The target is a DUF4469 domain-containing protein from Bacteroidia.

Target sequence, whose residues carry no prefix: MAISQNPLTGKMSGTVGNFVTSTHRGQNIVRSKAFNPKDANSEAQQKHRNLFRMLSEEYVSLASVVKNGFPARPRVQTPYNAFMAINIPNAVDKSGSVPVIDYSKMVISKGSLVRVNLLGAELSVEGVTIRYQPQSHIPGASEDDEVVAVLKTQEGAVYVASKLRGSAEADEFLIAFPDASAERVLYAYLLVLSADRNSVSQSVYVSVT

Starting antibody Fv, with heavy (H:) and light (L:) chains each numbered sequentially: VH: QVQLQESGPGLVAPSQSLSITCTVSGFSLTDYAVNWVRQPPGKGLEWLGMIDDDGETVYNSALKSRLSISKDNSKSQVFLKMNSLHTDDTARYYCARQTFKGFDYWGQGTTVTVSS VL: DIVLTQSPASLSASVGETVTITCRASGNVENLLAWYQQKQGKSPQLLVYYANMLEDGVPSRFSGSGSGTQYSLKINSLQPDDFGSYYCQHYYDLITFGGGTKLEIK

Predicted structure:
């Protein structure tokens, strides 16, 4: 079962597995296997559907963080809508027959809050230590802002760590995860949230060495 | 089971105000936005406005000065009020639940006739 | 405000035919576009979201396509139950419906 909180502005997980049995909408629904005729548009449509599903799965796995990642979005958009709109055109490599996500271009938050400057991220036996400059002296930054790091492993486990921006010239924190190795890290991101969650920075991809 | 049901006055005189109630069940108004849409007889769909899970509203730009949407989370009710009615406001009025997909559940609608 | 222009406004077709309905946006809606079917006397029902994703329970003979300002709904092999009206809708910055397409049996 997907994440039980309401990451898509509703209880979406309860309906995903029922598409072939739904008569709830007053329609007679004939189940069919899609045997698409050979058509360049049909192949392109299937490729778009696959990338949509891939990014939707990323949204669901990151929903606890990403739900606050797009506060400047028009109010008619859900956080999911905003995530998909920014990432479909910019974070997907479509050059192969199967689309792939370029995680270095994926954005999990967007806004004008003063970000931290990433200095580096190093593996240790306990996890990944991320080093950065809080930049708390820049107008718009607050010591009460929260610096958040998100790490996903190749196995799909998501780890989140955070601390207050504070006032240090340089700072760091550890994202701990078991059996830490660089090859097990699928991706990591760093972002800043205001205390009231009304402002965010644009997320920064974290390269782990 | 998700349901939405509109209840309105049926017949209203021009220049008066319209009030419609949308009663929802099977979901919480603290989890979903609800939208109002109308359809004049034989014509297309026109979005009127939205109230989100936090209680904030967005309105159709052309109708904003005449519209008010509110809700009572504890009663599972969303309210539409429209002032200064014209005969052109004669329509079937729907409420609909919003998800990331768009409007996944609609009420059956209630017809409002504005007659001089 | 972004305006959606739907064409054709009406269409006659026979069972078994394939039809295409278009929706042109006056500005980029970034695939935040849905399609609805409305049968006579009934409420609208969601068919397609995010331009090309089928809602649960919608037959695969329906397909959505497009990007930017140009979008289409294609219905292969029309069935008697497919006749009615079709609307596109965007939810990019506000919400707007297209003018509708009435699909009638020939």
């Amino acid at each position: 079962m997907a994440i039980s909180q309401n990451p898509l502005t509703g209880k979406m997980s309860g309906t995903v597995g029922n598409f072939v049995t739904s008569t709830h909408r007053g329609q007679n629904i004939v189940r069919s296997k899609a045997f698409n005729p050979k058509d360049a548009n049909s192949e392109a449509q299937q490729k778009h559907r696959n990338l949509f599903r891939m990014l939707s799965e990323e949204y669901v796995s990151l929903a606890s963080v990403v739900k606050n990642g797009f506060p400047a979005r028009p109010r008619v958009q859900t956080p999911y809508n905003a995530f998909m709109a920014i990432n479909i055109p910019n974070a997907v490599d479509k050059s192969g027959s199967v689309p792939v996500i370029d995680y270095s271009k994926m954005v999990i938050s967007k806004g004008s809050l003063v970000r931290v400057n990433l200095l580096g991220a190093e593996l240790s036996v306990e996890g990944v230590t991320i080093r950065y400059q809080p930049q708390s002296h820049i107008p718009g930054a607050s010591e009460d802002d929260e610096v958040v790091a998100v790490l996903k492993t190749q196995e799909g486990a998501v780890y989140v760590a955070s601390k207050l921006r504070g006032s240090a010239e340089a700072d760091e924190f550890l994202i701990a995860f078991p059996d830490a190795s660089a090859e097990r890290v699928l991706y990591a991101y760093l972002l800043v949230l205001s205390a009231d969650r009304n402002s965010v920075s644009q997320s920064v991809y974290v390269s782990v060495t | 089971q998700v349901q939405l049901q509109e209840s309105g006055p049926g017949l209203v005189a021009p220049s008066q105000s319209l009030s419609i109630t949308c009663t929802v069940s099977g979901f919480s108004l603290t989890d979903y936005a609800v939208n109002w849409v109308r359809q004049p007889p034989g014509k297309g769909l026109e979005w009127l406005g939205m109230i989100d899970d936090d209680g904030e509203t967005v309105y159709n730009s052309a109708l904003k000065s005449r519209l008010s949407i509110s809700k009572d989370n504890s009663k599972s009710q969303v309210f539409l009020k429209m002032n200064s009615l014209h005969t052109d406001d004669t329509a079937r009025y729907y409420c609909a639940r919003q998800t990331f997909k768009g409007f996944d559940y609609w009420g059956q609608g209630t017809t409002v006739t504005v007659s001089s | 405000d972004i305006v959606l222009t739907q064409s054709p406004a009406s269409l006659s077709a026979s069972v078994g035919e394939t039809v295409t309905i278009t929706c042109r946006a006056s500005g980029n809606v970034e695939n935040l576009l849905a399609w609805y079917q409305q049968k006579q006397g009934k409420s609208p029902q969601l068919l397609v979201y995010y331009a090309n994703m089928l809602e649960d329970g919608v037959p695969s003979r329906f397909s959505g396509s497009g990007s930017g300002t140009q979008y289409s709904l294609k219905i292969n092999s029309l069935q008697p139950d497919d006749f009615g009206s079709y609307y596109c809708q965007h939810y990019y910055d506000l919400i707007t419906f297209g003018g509708g397409t009435k699909l009638e049996i020939k």

All structures and outcomes here are computed predictions, and none has been confirmed by experiment.

## Trial 1: L:L32Y and L:Y91W

L:L32 rests against Q77 and N81, and L:Y91 also touches N81. Might enlarging both be expected to weaken binding?

Result: Yes, poorer binding is expected. The variant has no reliable pose, perhaps because two bigger rings crowd N81. The starting design remains the template.

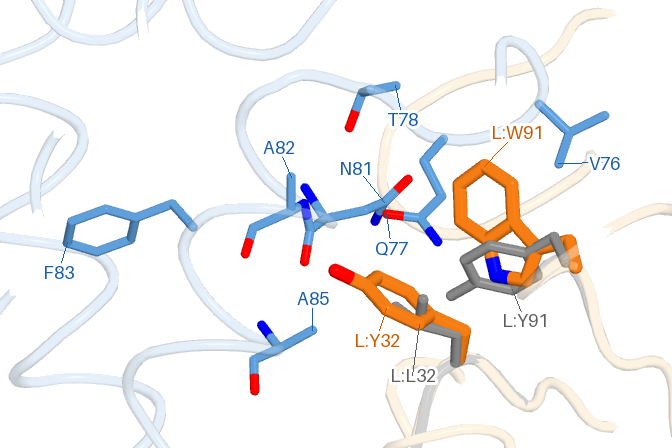
L:L32Y and L:Y91W are overlaid on the template's pose near Q77 and N81, with old side chains gray, new ones orange and target residues blue. Each close-up shows one of several predicted models, with close polar atoms joined by dashes; the text follows the consensus of the predictions, so the two can differ.

## Trial 2: H:Y32W and L:E55N

H:Y32 lies against T9 and G10, while L:E55 has no lasting target contact. Do these mutations reduce predicted affinity?

Result: No, it seems steady, and the template stays. Neither new residue holds a contact, and H:V58 leaves V76 as the pose shifts. The tyrosine's contacts may matter little.

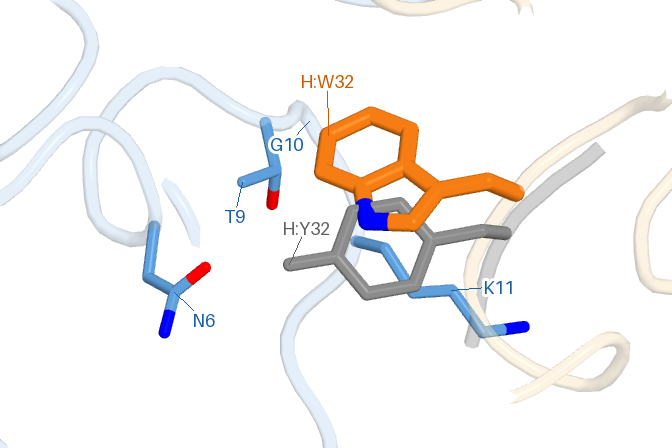
H:Y32W is shown with N6, T9, G10 and K11.

## Trial 3: H:D31S, L:L32N and L:Y50R

H:D31 grazes N6, T9 and G10, L:L32 touches Q77 and N81, and L:Y50 covers F52, M84 and I88. What is the predicted effect on binding?

Result: Decline, and a large one. No convincing pose emerges, so the template stays. Arginine may suit that greasy patch poorly, though any of the three mutations could be responsible.

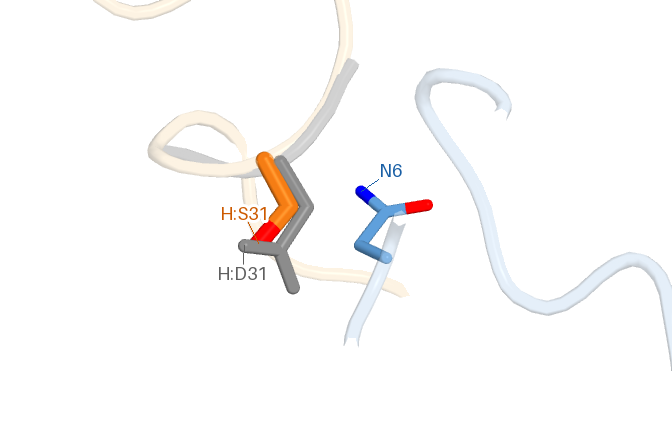
H:D31S is overlaid on the template's pose beside N6.

## Trial 4: L:N52M

L:N52, in CDR-L2, touches the helical residue H48. Is the methionine variant predicted to bind less or more tightly?

Result: More tightly, making it the new template. L:M52 keeps H48, reaches F52 and forms a backbone hydrogen bond to Q45. In the shifted pose, L:L54 meets Q45 and L:S60 hydrogen-bonds to D39. A long, nonpolar side chain probably fits this aromatic helix face better.

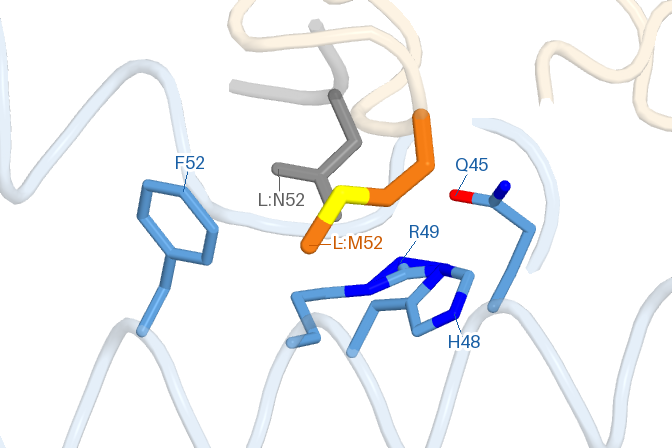
L:N52M is shown with Q45, H48, R49 and F52.

## Trial 5: H:D53S, H:F100Y and L:Y91S

H:D53 has no stable contact. H:F100 leans on Y80 and hydrogen-bonds through its backbone to N81, which L:Y91 also touches. Might this variant be expected to bind more poorly?

Result: Yes, poorer binding is expected, and the template is kept. H:S53 stays free, H:Y100 keeps both contacts and adds F19, and L:S91 merely brushes V76 and Q77. Losing the ring against N81 is a plausible but untested cause.

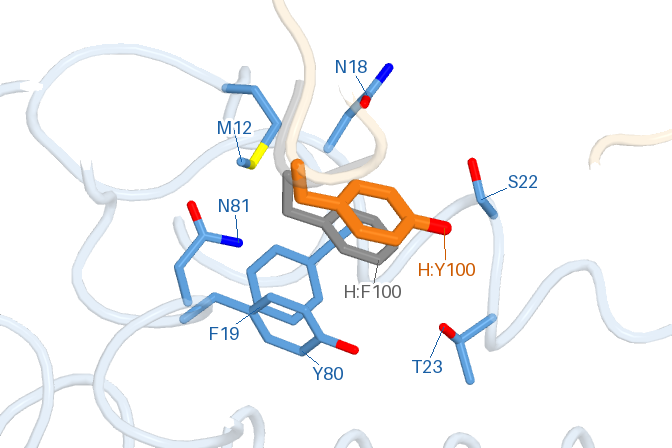
H:F100Y is shown with target residues including F19, Y80 and N81.

## Trial 6: L:Y50I

L:Y50 now sits against F52 and I88. Does isoleucine here lower the modelled affinity?

Result: Yes, it seems to fall sharply, so the template stands. No dependable pose is found. In this template, a shorter side chain may leave too much of the hydrophobic patch uncovered.

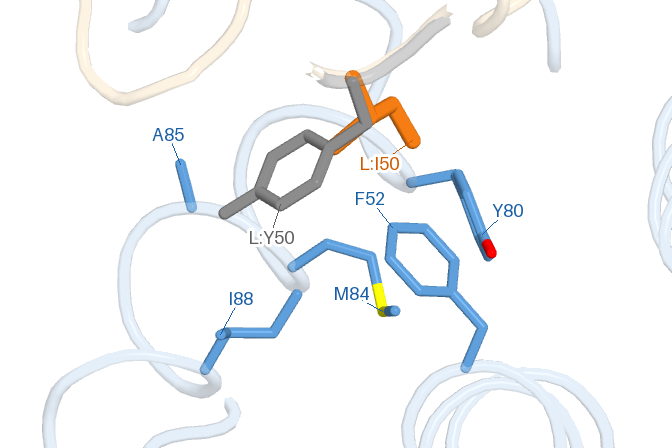
L:Y50I is overlaid on the template's pose near F52, M84 and I88.

## Trial 7: L:M52S and L:L54S

L:M52 touches H48 and F52, with a backbone hydrogen bond to Q45, and L:L54 rests on Q45. What verdict describes the predicted change in binding?

Result: Decline, so neither serine is kept. L:S52 only skims H48, L:S54 hydrogen-bonds to Q45, and H:V58 slips off V76. The new polar contact apparently cannot replace the lost packing.

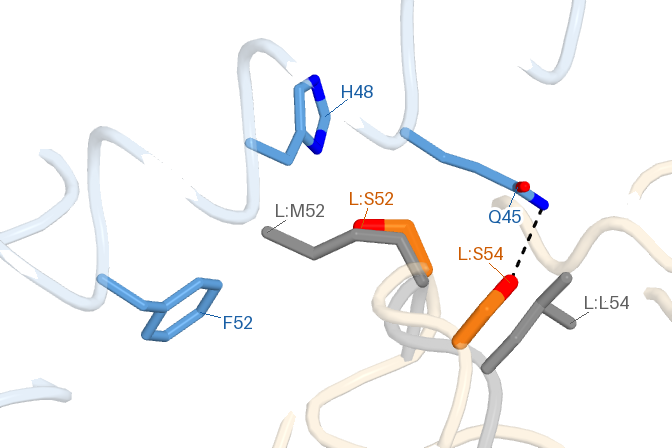
L:M52S and L:L54S are shown with Q45, H48 and F52.

## Trial 8: H:D31F, H:M50I and H:D104Y

H:D31 touches G14, H:M50 lies against R75 and V76, and H:D104 forms a salt bridge with R25. Should the variant bind less or more tightly than the template?

Result: Far less tightly, by prediction, and it is dropped. There is no trustworthy pose. Removing the salt bridge or disturbing the packing at R75 could each contribute.

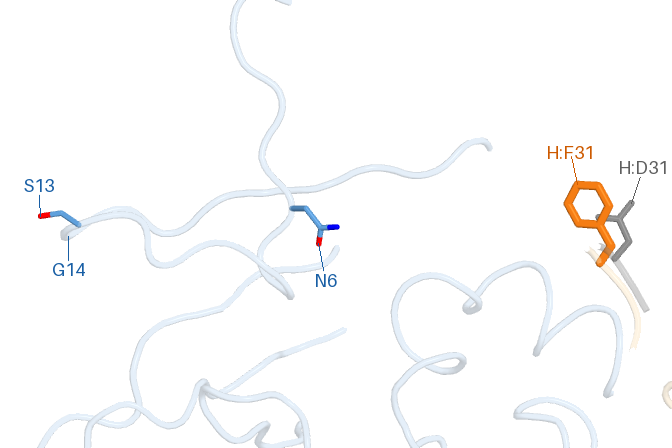
H:D31F is shown with N6, S13 and G14.

## Trial 9: H:D53Y

H:D53, in CDR-H2, makes no consistent target contact. Might tyrosine here be expected to impair binding?

Result: Yes, weaker binding is expected, and the template is unchanged. H:Y53 reaches K11 and the pose moves. The added contact does not explain the loss.

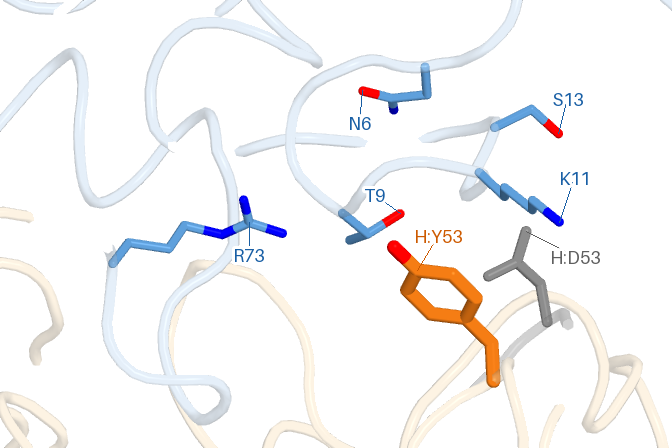
H:D53Y is shown with target residues including K11 and R73.

## Trial 10: L:L32S

L:L32, in CDR-L1, nestles against Q77 and N81. Does serine here reduce predicted affinity?

Result: Yes, it seems to drop steeply, so leucine stays. L:S32 hardly reaches Q77, N81 is out of range, and the pose shifts. Leucine's size and shape probably matter, since the variants carrying tyrosine or asparagine here also fared worse, albeit with other mutations.

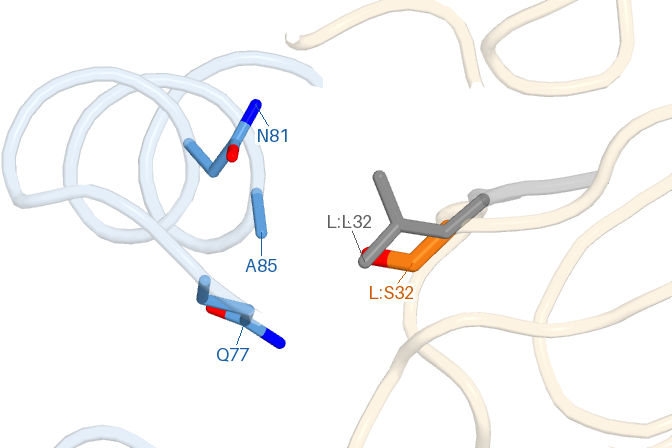
L:L32S is shown with Q77, N81 and A85.

## Trial 11: L:N31Y

L:N31, also in CDR-L1, has no persistent target contact. How does tyrosine affect predicted binding?

Result: Improvement, and this becomes the template. L:Y31 takes over I88 from L:Y50, which gains Y80 and a hydrogen bond to N81. H:F100 meets F19, while L:M52 and L:L54 release Q45. The extra ring likely extends coverage of the hydrophobic patch.

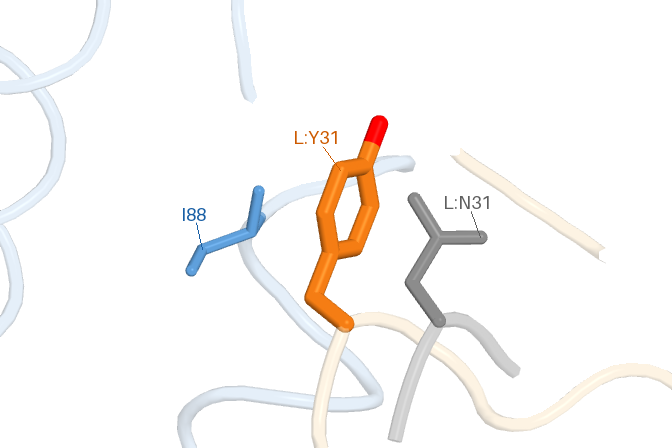
L:N31Y is shown with I88.

## Trial 12: H:Y32N and L:M53L

H:Y32 now touches N18, and L:M53 lies against R49 and F52. Is weaker or stronger binding predicted?

Result: Neither; it is about equal, and the template stays. H:N32 holds no contact, L:L53 keeps both partners, and L:Y50 loses its packing against N81. Leucine appears to be an adequate hydrophobic stand-in.

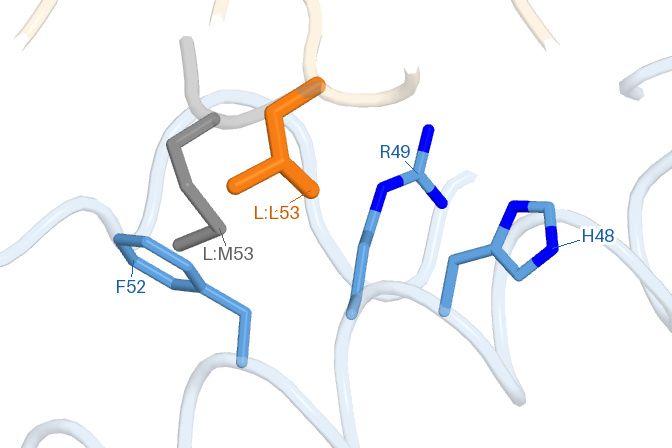
L:M53L is shown with H48, R49 and F52.

## Trial 13: H:D54E, L:Y50I and L:L94T

H:D54 has no regular contact, and L:L94 grazes V76. L:Y50 touches F52, Y80, N81 and M84, hydrogen-bonding to N81. Might this variant be expected to bind more poorly?

Result: No, it should bind better, and all three mutations join the template. The longer H:E54 forms a salt bridge with R75, L:I50 keeps F52, Y80 and M84, and L:T94 still grazes V76. L:Y31 gains F52, while L:M53 leaves R49.

L:Y50I was very costly in trial 6. It may be tolerated now because L:Y31 covers I88, or the salt bridge may compensate. No mutation can be credited alone.

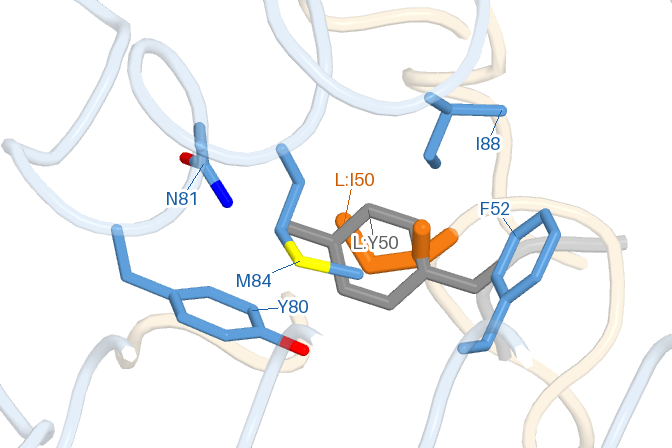
L:Y50I is shown with F52, Y80, N81, M84 and I88.

## Trial 14: H:T99G and H:F100Y

In CDR-H3, H:T99 brushes T78. H:F100 touches the target's L8, T9 and Y80, with a backbone hydrogen bond to N81. Do these mutations reduce predicted affinity?

Result: No, it seems to increase, and both are kept. H:G99 still brushes T78, H:Y100 retains only Y80, and framework residue L:Y49 gains Y80. The contacts offer no clear explanation, though glycine may let the loop settle differently.

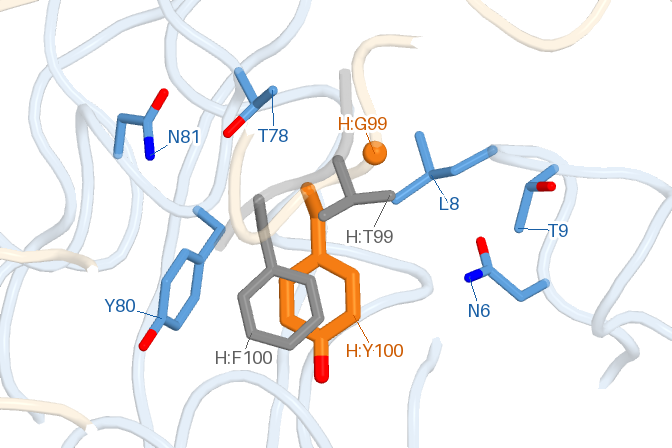
H:T99G and H:F100Y are shown with target residues including T78, Y80 and N81.

## What this target wants

The best design comes from trial 14 and is predicted to bind far better than the start, with a confidently modelled interface. It carries H:D54E, H:T99G, H:F100Y, L:N31Y, L:Y50I, L:N52M and L:L94T.

Final sequence: VH: QVQLQESGPGLVAPSQSLSITCTVSGFSLTDYAVNWVRQPPGKGLEWLGMIDDEGETVYNSALKSRLSISKDNSKSQVFLKMNSLHTDDTARYYCARQGYKGFDYWGQGTTVTVSS VL: DIVLTQSPASLSASVGETVTITCRASGNVEYLLAWYQQKQGKSPQLLVYIAMMLEDGVPSRFSGSGSGTQYSLKINSLQPDDFGSYYCQHYYDTITFGGGTKLEIK

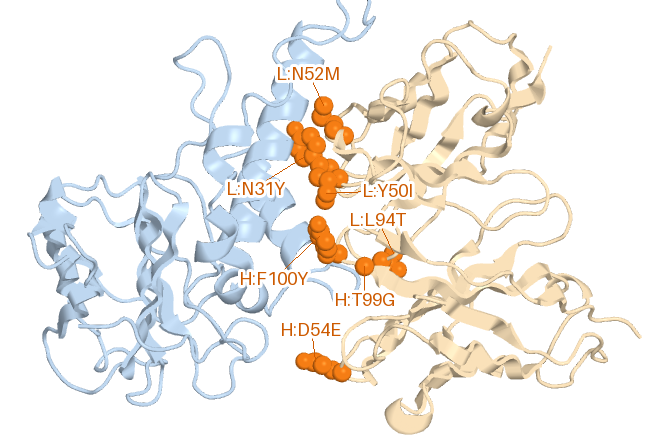
The whole final complex shows the target in pale blue, the binder in pale orange and the mutated side chains as orange spheres.

On the target's helices, the predictions favor broad hydrophobic coverage of F52, Y80, M84 and I88. Tyrosine at L:31 and methionine at L:52 each help alone, supported by nonpolar side chains at L:50 and L:53 and rings at L:49 and H:100. Beside N81, they favor keeping L:L32 and probably L:Y91.

At the target's loop, the favored design surrounds R75 with acidic H:D52, H:E54 and H:E56, and covers V76 with H:M50, H:V58 and L:I95. H:Q98 hydrogen-bonds to the backbone of V76, and the backbone of L:Y92 to Q77.

The predictions discourage serine in place of packing residues, especially at L:32, and tyrosine at H:53. Shrinking L:Y50 looks risky without support from other mutations.